The target is the dinitrogenase iron-molybdenum cofactor biosynthesis protein from Eubacteriaceae.

Target sequence: MKIAVSYDQGQVFDHFGKTKQFKVFDTEGKGVKTKWIVDAPEQNKFMLVGFLKGIGADVLICGKIGKDARQMLTDRNIQIFAGVSGDADAAIEHLLQGQLKDDVSAVCTGNM

Starting nanobody binder, numbered sequentially: QVQLQESGGGLVQAGGSLRLSCAASGSIDSFGFMGWYRQAPGKQREFVAISNDETAFYAGSVKGRFTISRDNAKNTVYLQMNSLEPEDTAVYYCNVILRRGQYWGQGTQVTVSA

This is the structural model for those sequences.
Amino acid sequence: MKIAVSYDQGQVFDHFGKTKQFKVFDTEGKGVKTKWIVDAPEQNKFMLVGFLKGIGADVLICGKIGKDARQMLTDRNIQIFAGVSGDADAAIEHLLQGQLKDDVSAVCTGNM
Amino acid sequence: QVQLQESGGGLVQAGGSLRLSCAASGSIDSFGFMGWYRQAPGKQREFVAISNDETAFYAGSVKGRFTISRDNAKNTVYLQMNSLEPEDTAVYYCNVILRRGQYWGQGTQVTVSA
């Protein structure tokens, strides 16, 4: 499973549409096989969603996210866990233990 | 490891064209994206274009003037730069995103004179 985290300096970034980097985790079962950081392209929903699809992401962990970006990800079979904050590696552990929840109320202004 | 060899930079007058090339070699498990970033003096490195087998993405400032293309048999990405402007002056860096890593070239200088 490939999990992308909207990322800034160790932390889950608080606004998906402004993401400058993703931390990408390749997992098998509850184990993390690899983790690495990739630069995001231009900060707009069309490029960010297309990029996540292109790298083969199955899951996105992020802070706030707009309704349109959420729909675009869902249409591409990318599962979303929004409203997440704090340490990116901790968020992955919570996800793998089934403890991470998607906050559908974590919307941002500008629909991103 | 992946090695990237850029070429095609140089000096050109405004309105001119250049074609950049980047050949990738080394340990390759798959290519997700290949593309280009640039850095002008005193500025942050900025996105120019990336492509996978299905689609290409362009920065707004270059859309319509620049075209990215790939030769998968040679593991090479190209950037055709048309209608060049002095604001396009920068070091252009090849960028490769594989399944398990991101890689950068050494850069090639593009200078557009008025």
């Amino acid at each position: 499973m490939k999990i992308a985290v909207s990322y800034d300096q160790g932390q889950v970034f608080d606004h998906f549409g402004k993401t400058k980097q993703f931390k990408v985790f390749d997992t098998e079962g509850k184990g993390v096989k690899t983790k690495w950081i990739v630069d995001a392209p231009e900060q707009n929903k069309f490029m960010l969603v297309g990029f996540l699809k292109g790298i083969g992401a199955d899951v996105l962990i992020c802070g706030k996210i707009g309704k349109d970006a959420r729909q675009m990800l869902t249409d591409r079979n990318i599962q979303i866990f929004a409203g997440v904050s704090g340490d990116a590696d901790a968020a992955i552990e919570h996800l793998l233990q089934g403890q991470l929840k998607d906050d559908v109320s974590a919307v941002c202004t500008g629909n991103m | 490891q992946v090695q990237l060899q850029e070429s095609g930079g140089g000096l050109v007058q405004a309105g001119g064209s250049l074609r950049l090339s980047c050949a990738a070699s080394g340990s390759i498990d798959s290519f997700g994206f290949m593309g280009w970033y640039r850095q002008a003096p005193g500025k942050q490195r900025e996105f120019v274009a990336i492509s996978n087998d299905e689609t290409a993405f362009y920065a707004g400032s270059v859309k319509g003037r620049f075209t990215i293309s790939r030769d998968n048999a040679k593991n090479t990405v190209y950037l055709q730069m048309n209608s060049l402007e002095p604001e396009d002056t920068a070091v252009y860096y090849c960028n490769v995103i594989l399944r398990r890593g991101q890689y950068w070239g050494q850069g090639t200088q593009v200078t557009v004179s008025a």

All structures and binding effects here are computed predictions that only experiments could confirm.

## Round 1

Problem: What do Y58G, R100S and Q102R do to binding?

Solution: They impair predicted binding, so the starting design remains the running best. Binder Q102 hydrogen-bonds to the backbone of target D39, whereas the longer arginine bonds to target A40 and P41 in a shifted pose. Binder F47 and I50 lose their packing against P41, which may outweigh the new bonds.

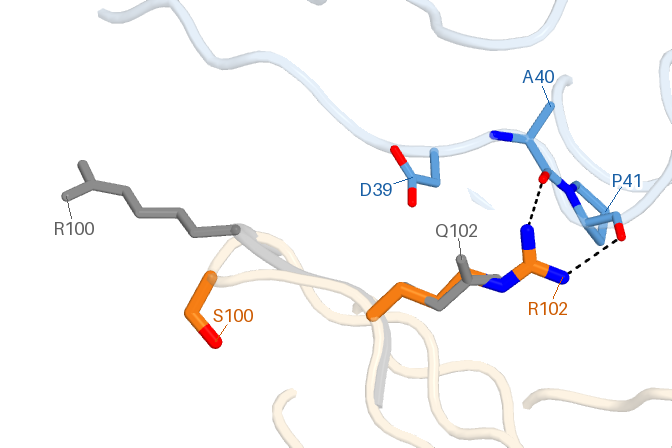
Q102R and R100S with target D39, A40 and P41; old side chains are gray, new ones orange and target residues blue. The close-ups each come from a single predicted structure, whose polar contacts are dashed; the text follows the consensus of the predictions, so the two can differ.

## Round 2

Problem: Were the binder to carry I50V, Y58L and R100T, how would it fare?

Solution: Likely far worse than the running best, with no reliable pose. Binder I50 rests against target P41 and F51, while the other two positions only graze the target. The shorter valine may underfill that hydrophobic patch, though its effect is not isolated.

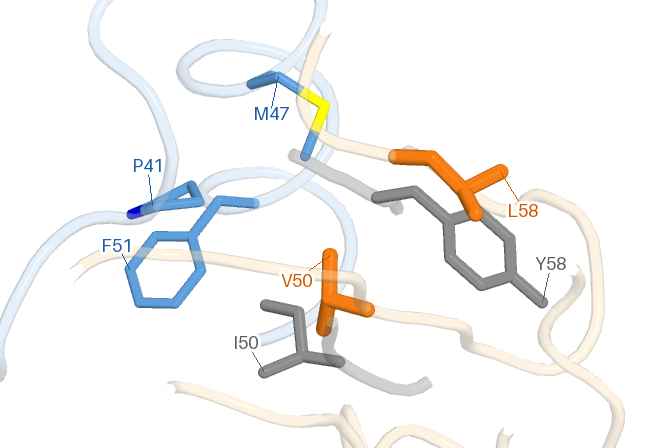
I50V and Y58L with target P41, M47 and F51.

## Round 3

Problem: Could Y58L, I97L and R99Y cost the binder some grip?

Solution: Yes, the predicted grip loosens greatly, and placement becomes uncertain. Binder I97 nestles against target W36, V38 and F51. Leucine branches differently and may fit poorly there, but the other substitutions could also be responsible.

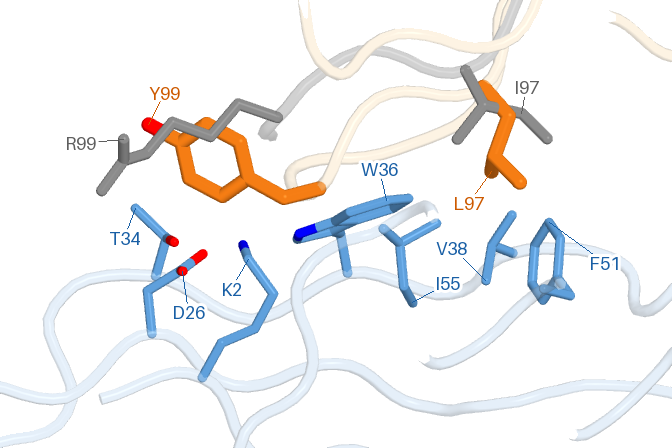
I97L and R99Y with target K2, W36, V38 and F51.

## Round 4

Problem: Would Y58F and R99T disrupt binding?

Solution: Yes, modelled binding weakens. Binder F58 keeps tyrosine's light contacts. At binder position 99, the backbone hydrogen bond to target K2 survives but the one to W36 disappears, possibly because threonine alters the loop's shape.

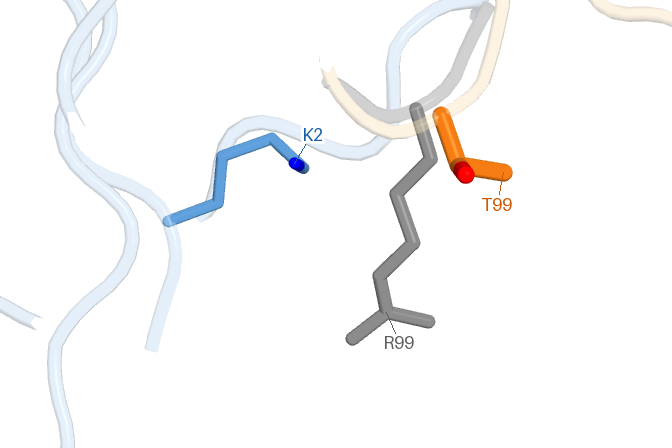
R99T with target K2.

## Round 5

Problem: How do I97A and R99V affect binding?

Solution: They are predicted to impair it. Binder A97 only brushes target W36 and V38, probably being too small to replace isoleucine, and binder V99 lacks arginine's backbone hydrogen bonds. The pose shifts, moving binder F33 from target F51 and G54 to V24 and W36.

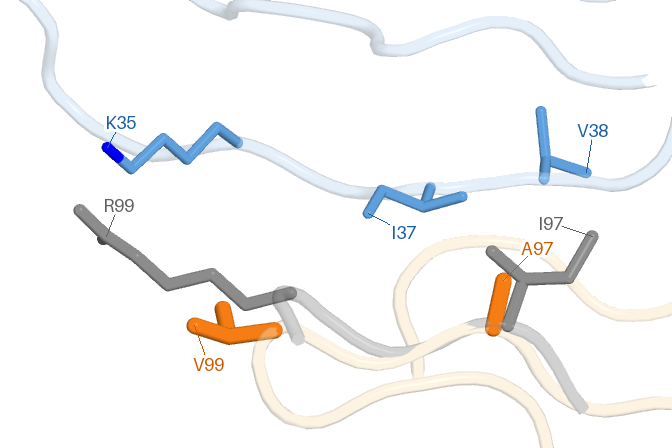
I97A and R99V with target K35, I37 and V38.

## Round 6

Problem: How would a binder carrying I50Y and I97Y fare?

Solution: Likely far worse than the running best, with no dependable pose. Both binder isoleucines lie against target F51, so two bulky tyrosines may crowd the same patch.

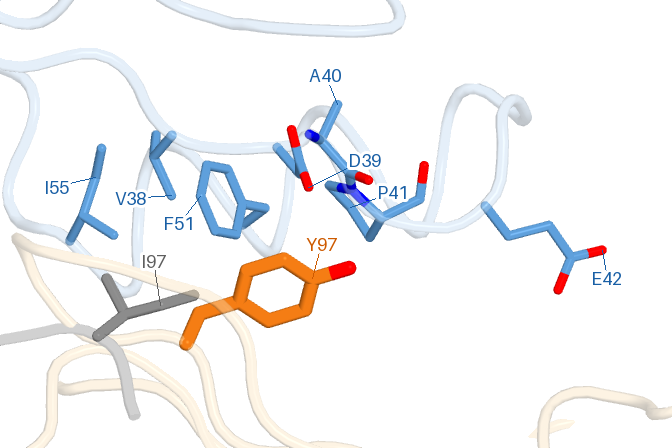
I97Y with target V38, F51 and I55.

## Round 7

Problem: Could F57Y and I97V loosen the binder's grip?

Solution: No, the predicted grip tightens, and both substitutions enter the running best. Binder Y57 preserves aromatic packing against target M47 and G50. Binder V97 keeps target W36 and V38 but gives up F51. Meanwhile, target D39 gains a hydrogen bond from binder Q102 and packing from binder W104. The smaller valine may let the loop settle closer, but neither substitution is tested alone.

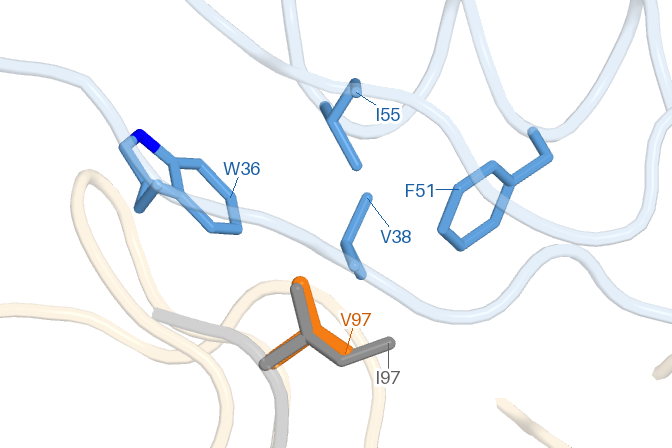
I97V with target W36, V38 and F51.

## Round 8

Problem: Would F33W, Y57L and R100T disrupt binding?

Solution: Yes, predicted binding suffers severely, and no trustworthy pose emerges. Binder F33 fits against target F51, G54 and I55, where tryptophan may be too large. Y57L also removes the ring covering target M47 and G50.

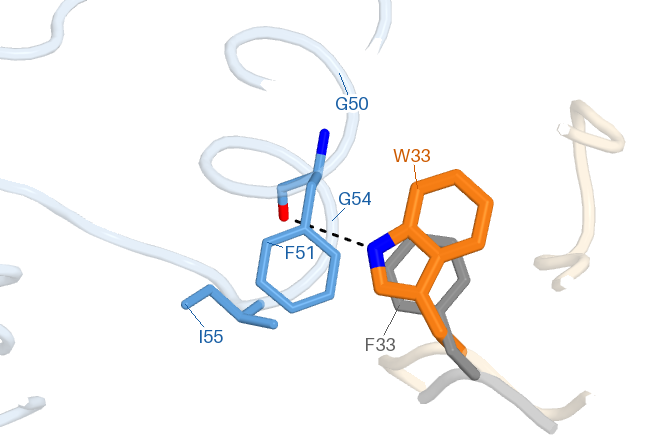
F33W with target G50, F51, G54 and I55.

## Round 9

Problem: What do I50T and V97L do to binding?

Solution: They greatly impair computed binding and leave the pose unresolved. Threonine brings polarity near target F51, while leucine may not match valine's fit against target W36 and V38.

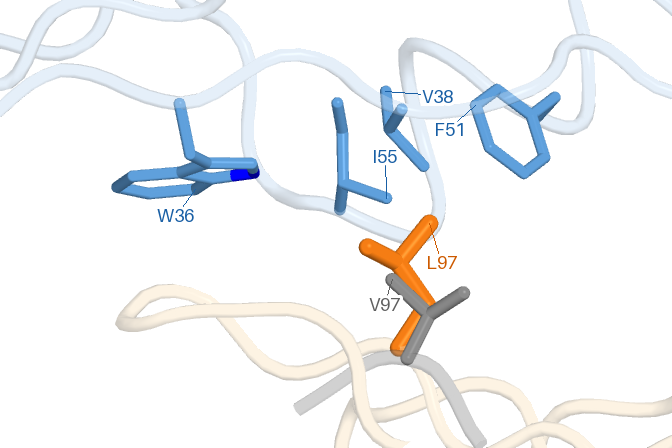
V97L with target W36, V38 and F51.

## Round 10

Problem: Were the binder to carry A56P, Y57L and V97I, how would it fare?

Solution: Likely far worse than the running best, without a convincing pose. Binder A56 has no lasting target contact, but proline could distort its loop, and leucine removes the neighboring ring from target M47 and G50. V97I restores the starting residue.

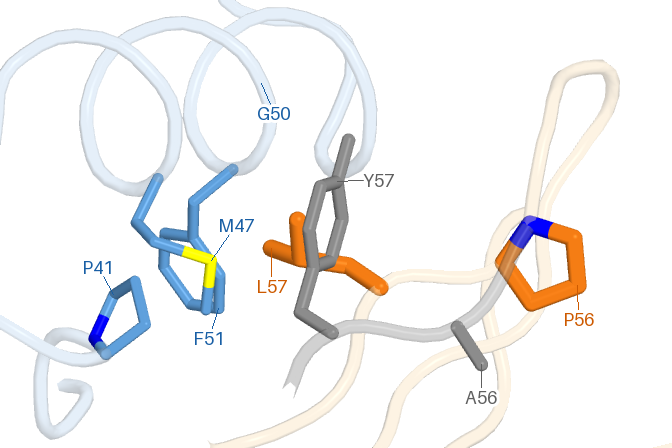
Y57L and A56P with target M47, G50 and F51.

## Round 11

Problem: Could F31S, A56I and R100D cost the binder some grip?

Solution: Yes, the modelled grip loosens. These positions hardly engage the target before or after, suggesting an indirect effect. Binder R45 gains a salt bridge to target D39, but binder Q102 loses packing and a hydrogen bond there, and binder F47 loses its packing against target M47.

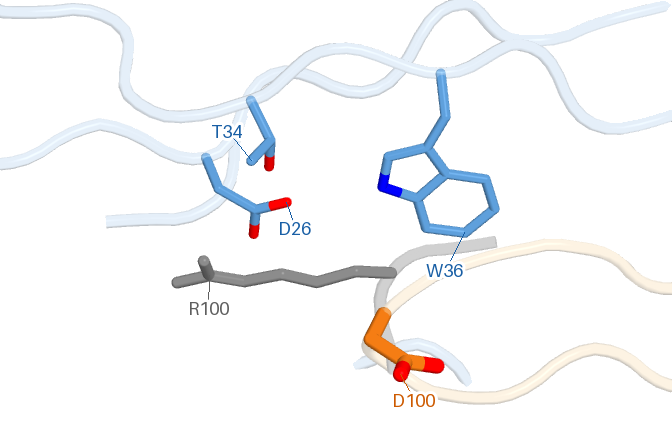
R100D with target D26, T34 and W36.

## Round 12

Problem: Would I50Y, Y58F and A59G disrupt binding?

Solution: Yes, predicted binding falls sharply. Binder Y50 packs against target P41 and F51, where isoleucine in the running best only skims F51. However, binder F47 loses packing against target E42, and binder Q102 loses packing and a hydrogen bond at target D39. Added bulk may unsettle neighboring contacts.

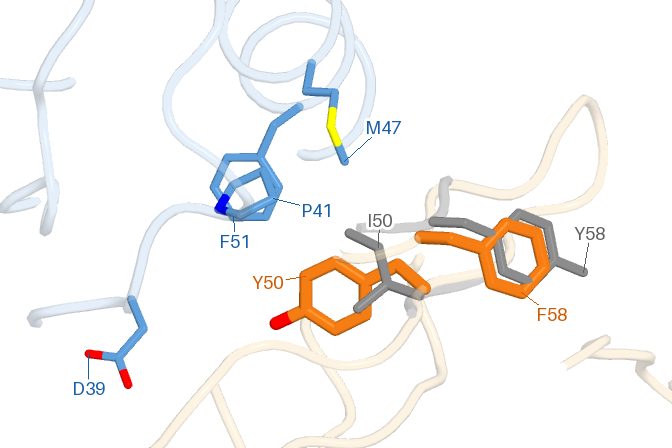
I50Y and Y58F with target D39, P41, M47 and F51.

## Round 13

Problem: How do V97I and L98I affect binding?

Solution: They are predicted to impair it greatly, leaving no reliable pose. Binder V97 rests on target W36 and V38, while binder L98 merely grazes W36. Since the starting design accommodates I97, these contacts do not explain so large a loss.

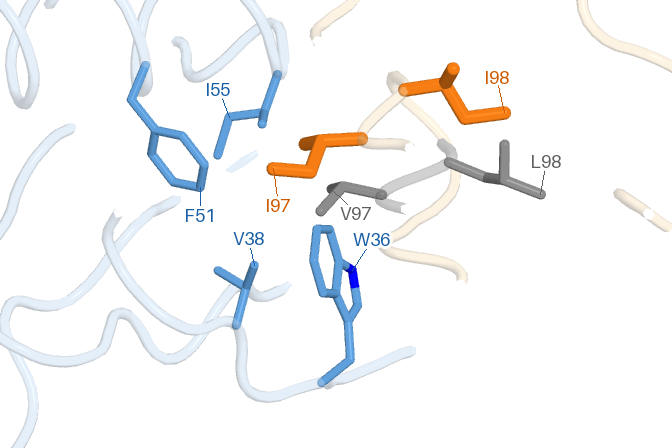
V97I and L98I with target W36, V38 and F51.

## Round 14

Problem: How would a binder carrying F31Y, G32N and L98E fare?

Solution: Likely better than the running best, so all three are carried forward. Binder positions 31 and 32 still make no lasting contact, and 98 still only brushes target W36. Binder R45 gains a salt bridge to target D39. This may help, but it also appears in round 11's weaker design, so the contacts do not fully explain the gain.

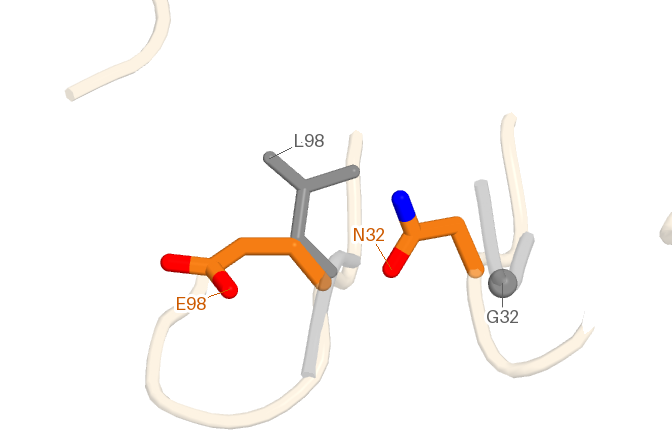
G32N and L98E, with no target residue near enough to draw.

## Round 15

Problem: Could T55V and R100D loosen the binder's grip?

Solution: No, the predicted grip stays about the same, and neither is kept. Binder position 55 makes no stable contact either way. Binder R100 sits near the likewise positive target K33. Aspartate removes that repulsion but lies near the negative target D26, perhaps cancelling the benefit.

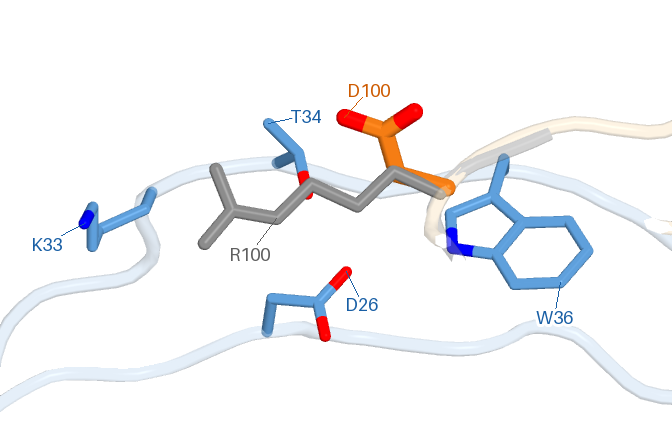
R100D with target D26, K33, T34 and W36.

## Round 16

Problem: Would I50V, A59L and R100H disrupt binding?

Solution: Yes, computed binding drops steeply, and placement is uncertain. As in round 2, valine may underfill the space against target P41 and F51, while leucine adds bulk near target E42. Any charge relief beside target K33 does not compensate.

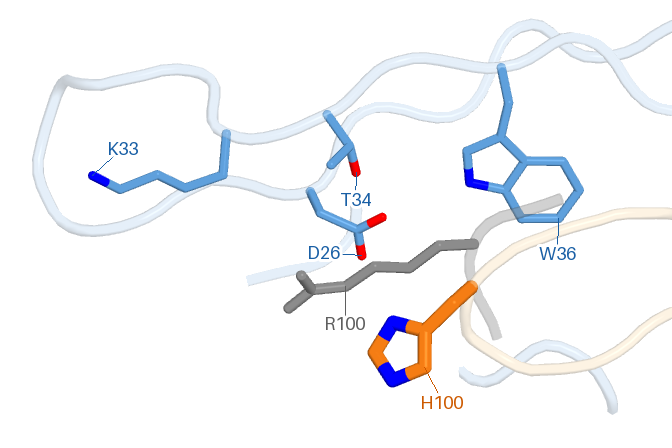
R100H with target D26, K33, T34 and W36.

## Round 17

Problem: What do R99Y and R100Q do to binding?

Solution: They greatly impair predicted binding. The binder adopts a different pose, trading its backbone hydrogen bond from position 99 to target K2 for one to target R76, with the tyrosine against target F46. Since round 15 tolerates replacing binder R100, R99Y is the likelier cause.

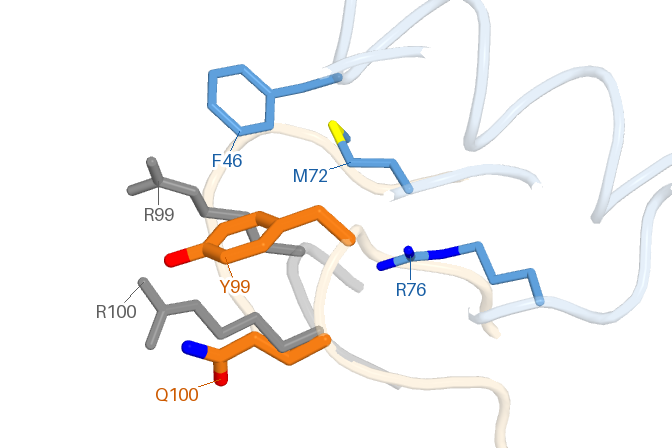
R99Y and R100Q with target F46, M72 and R76.

## Round 18

Problem: Were the binder to carry Y57W, A59F and G101D, how would it fare?

Solution: Likely far worse than the running best, with no credible pose. Larger rings may crowd target M47, G50 and E42, and replacing glycine near target W36 may restrict the binder's loop.

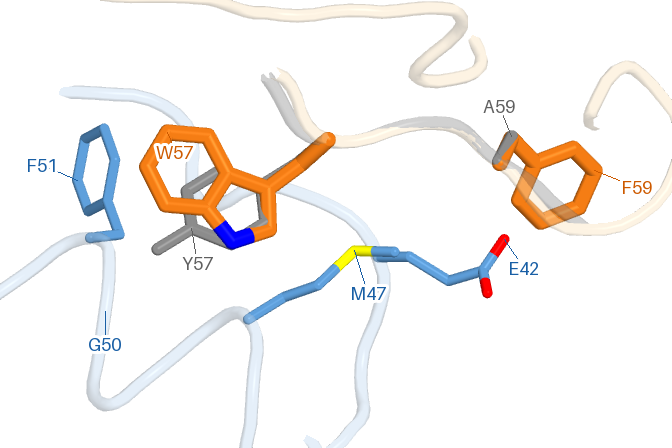
Y57W and A59F with target E42, M47, G50 and F51.

## What the target wants from a binder

The best design carries F31Y, G32N, F57Y, I97V and L98E. It is predicted to bind far better than the starting design, with a confidently modelled interface.

Final sequence: QVQLQESGGGLVQAGGSLRLSCAASGSIDSYNFMGWYRQAPGKQREFVAISNDETAYYAGSVKGRFTISRDNAKNTVYLQMNSLEPEDTAVYYCNVVERRGQYWGQGTQVTVSA

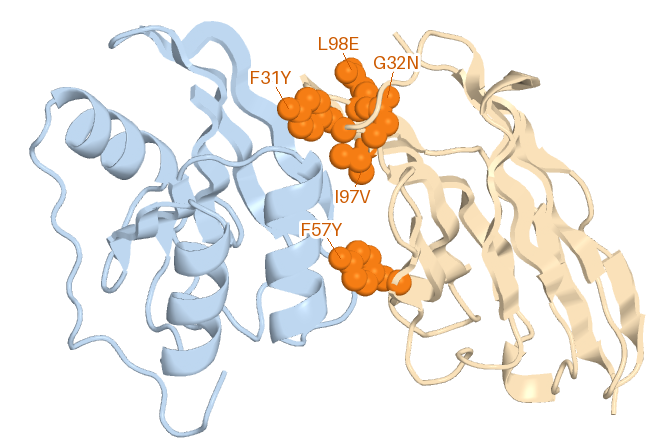
The final complex, with the target pale blue, the binder pale orange and substituted side chains as orange spheres.

The predictions favor closely fitted hydrophobic side chains: binder F33 against target F51, G54 and I55; binder F47 and I50 around target P41; binder Y57 over target M47 and G50; and a compact binder V97 on target W36 and V38.

They also favor a polar network, in which binder R45 and Q102 bond to target D39 while binder Y37 and W104 pack against it. Hydrogen bonds involving backbone link binder Y37, G60 and R99 to target A40, E42 and K2, respectively. Peripheral binder positions 31, 32 and 98 accept more polar residues, and 100 tolerates either charge.

In the binder, the predictions discourage replacing I50, R99 or Q102, enlarging F33, putting leucine or tryptophan at 57, and putting alanine, leucine or tyrosine at 97. Because every round combines substitutions, these preferences remain inferences.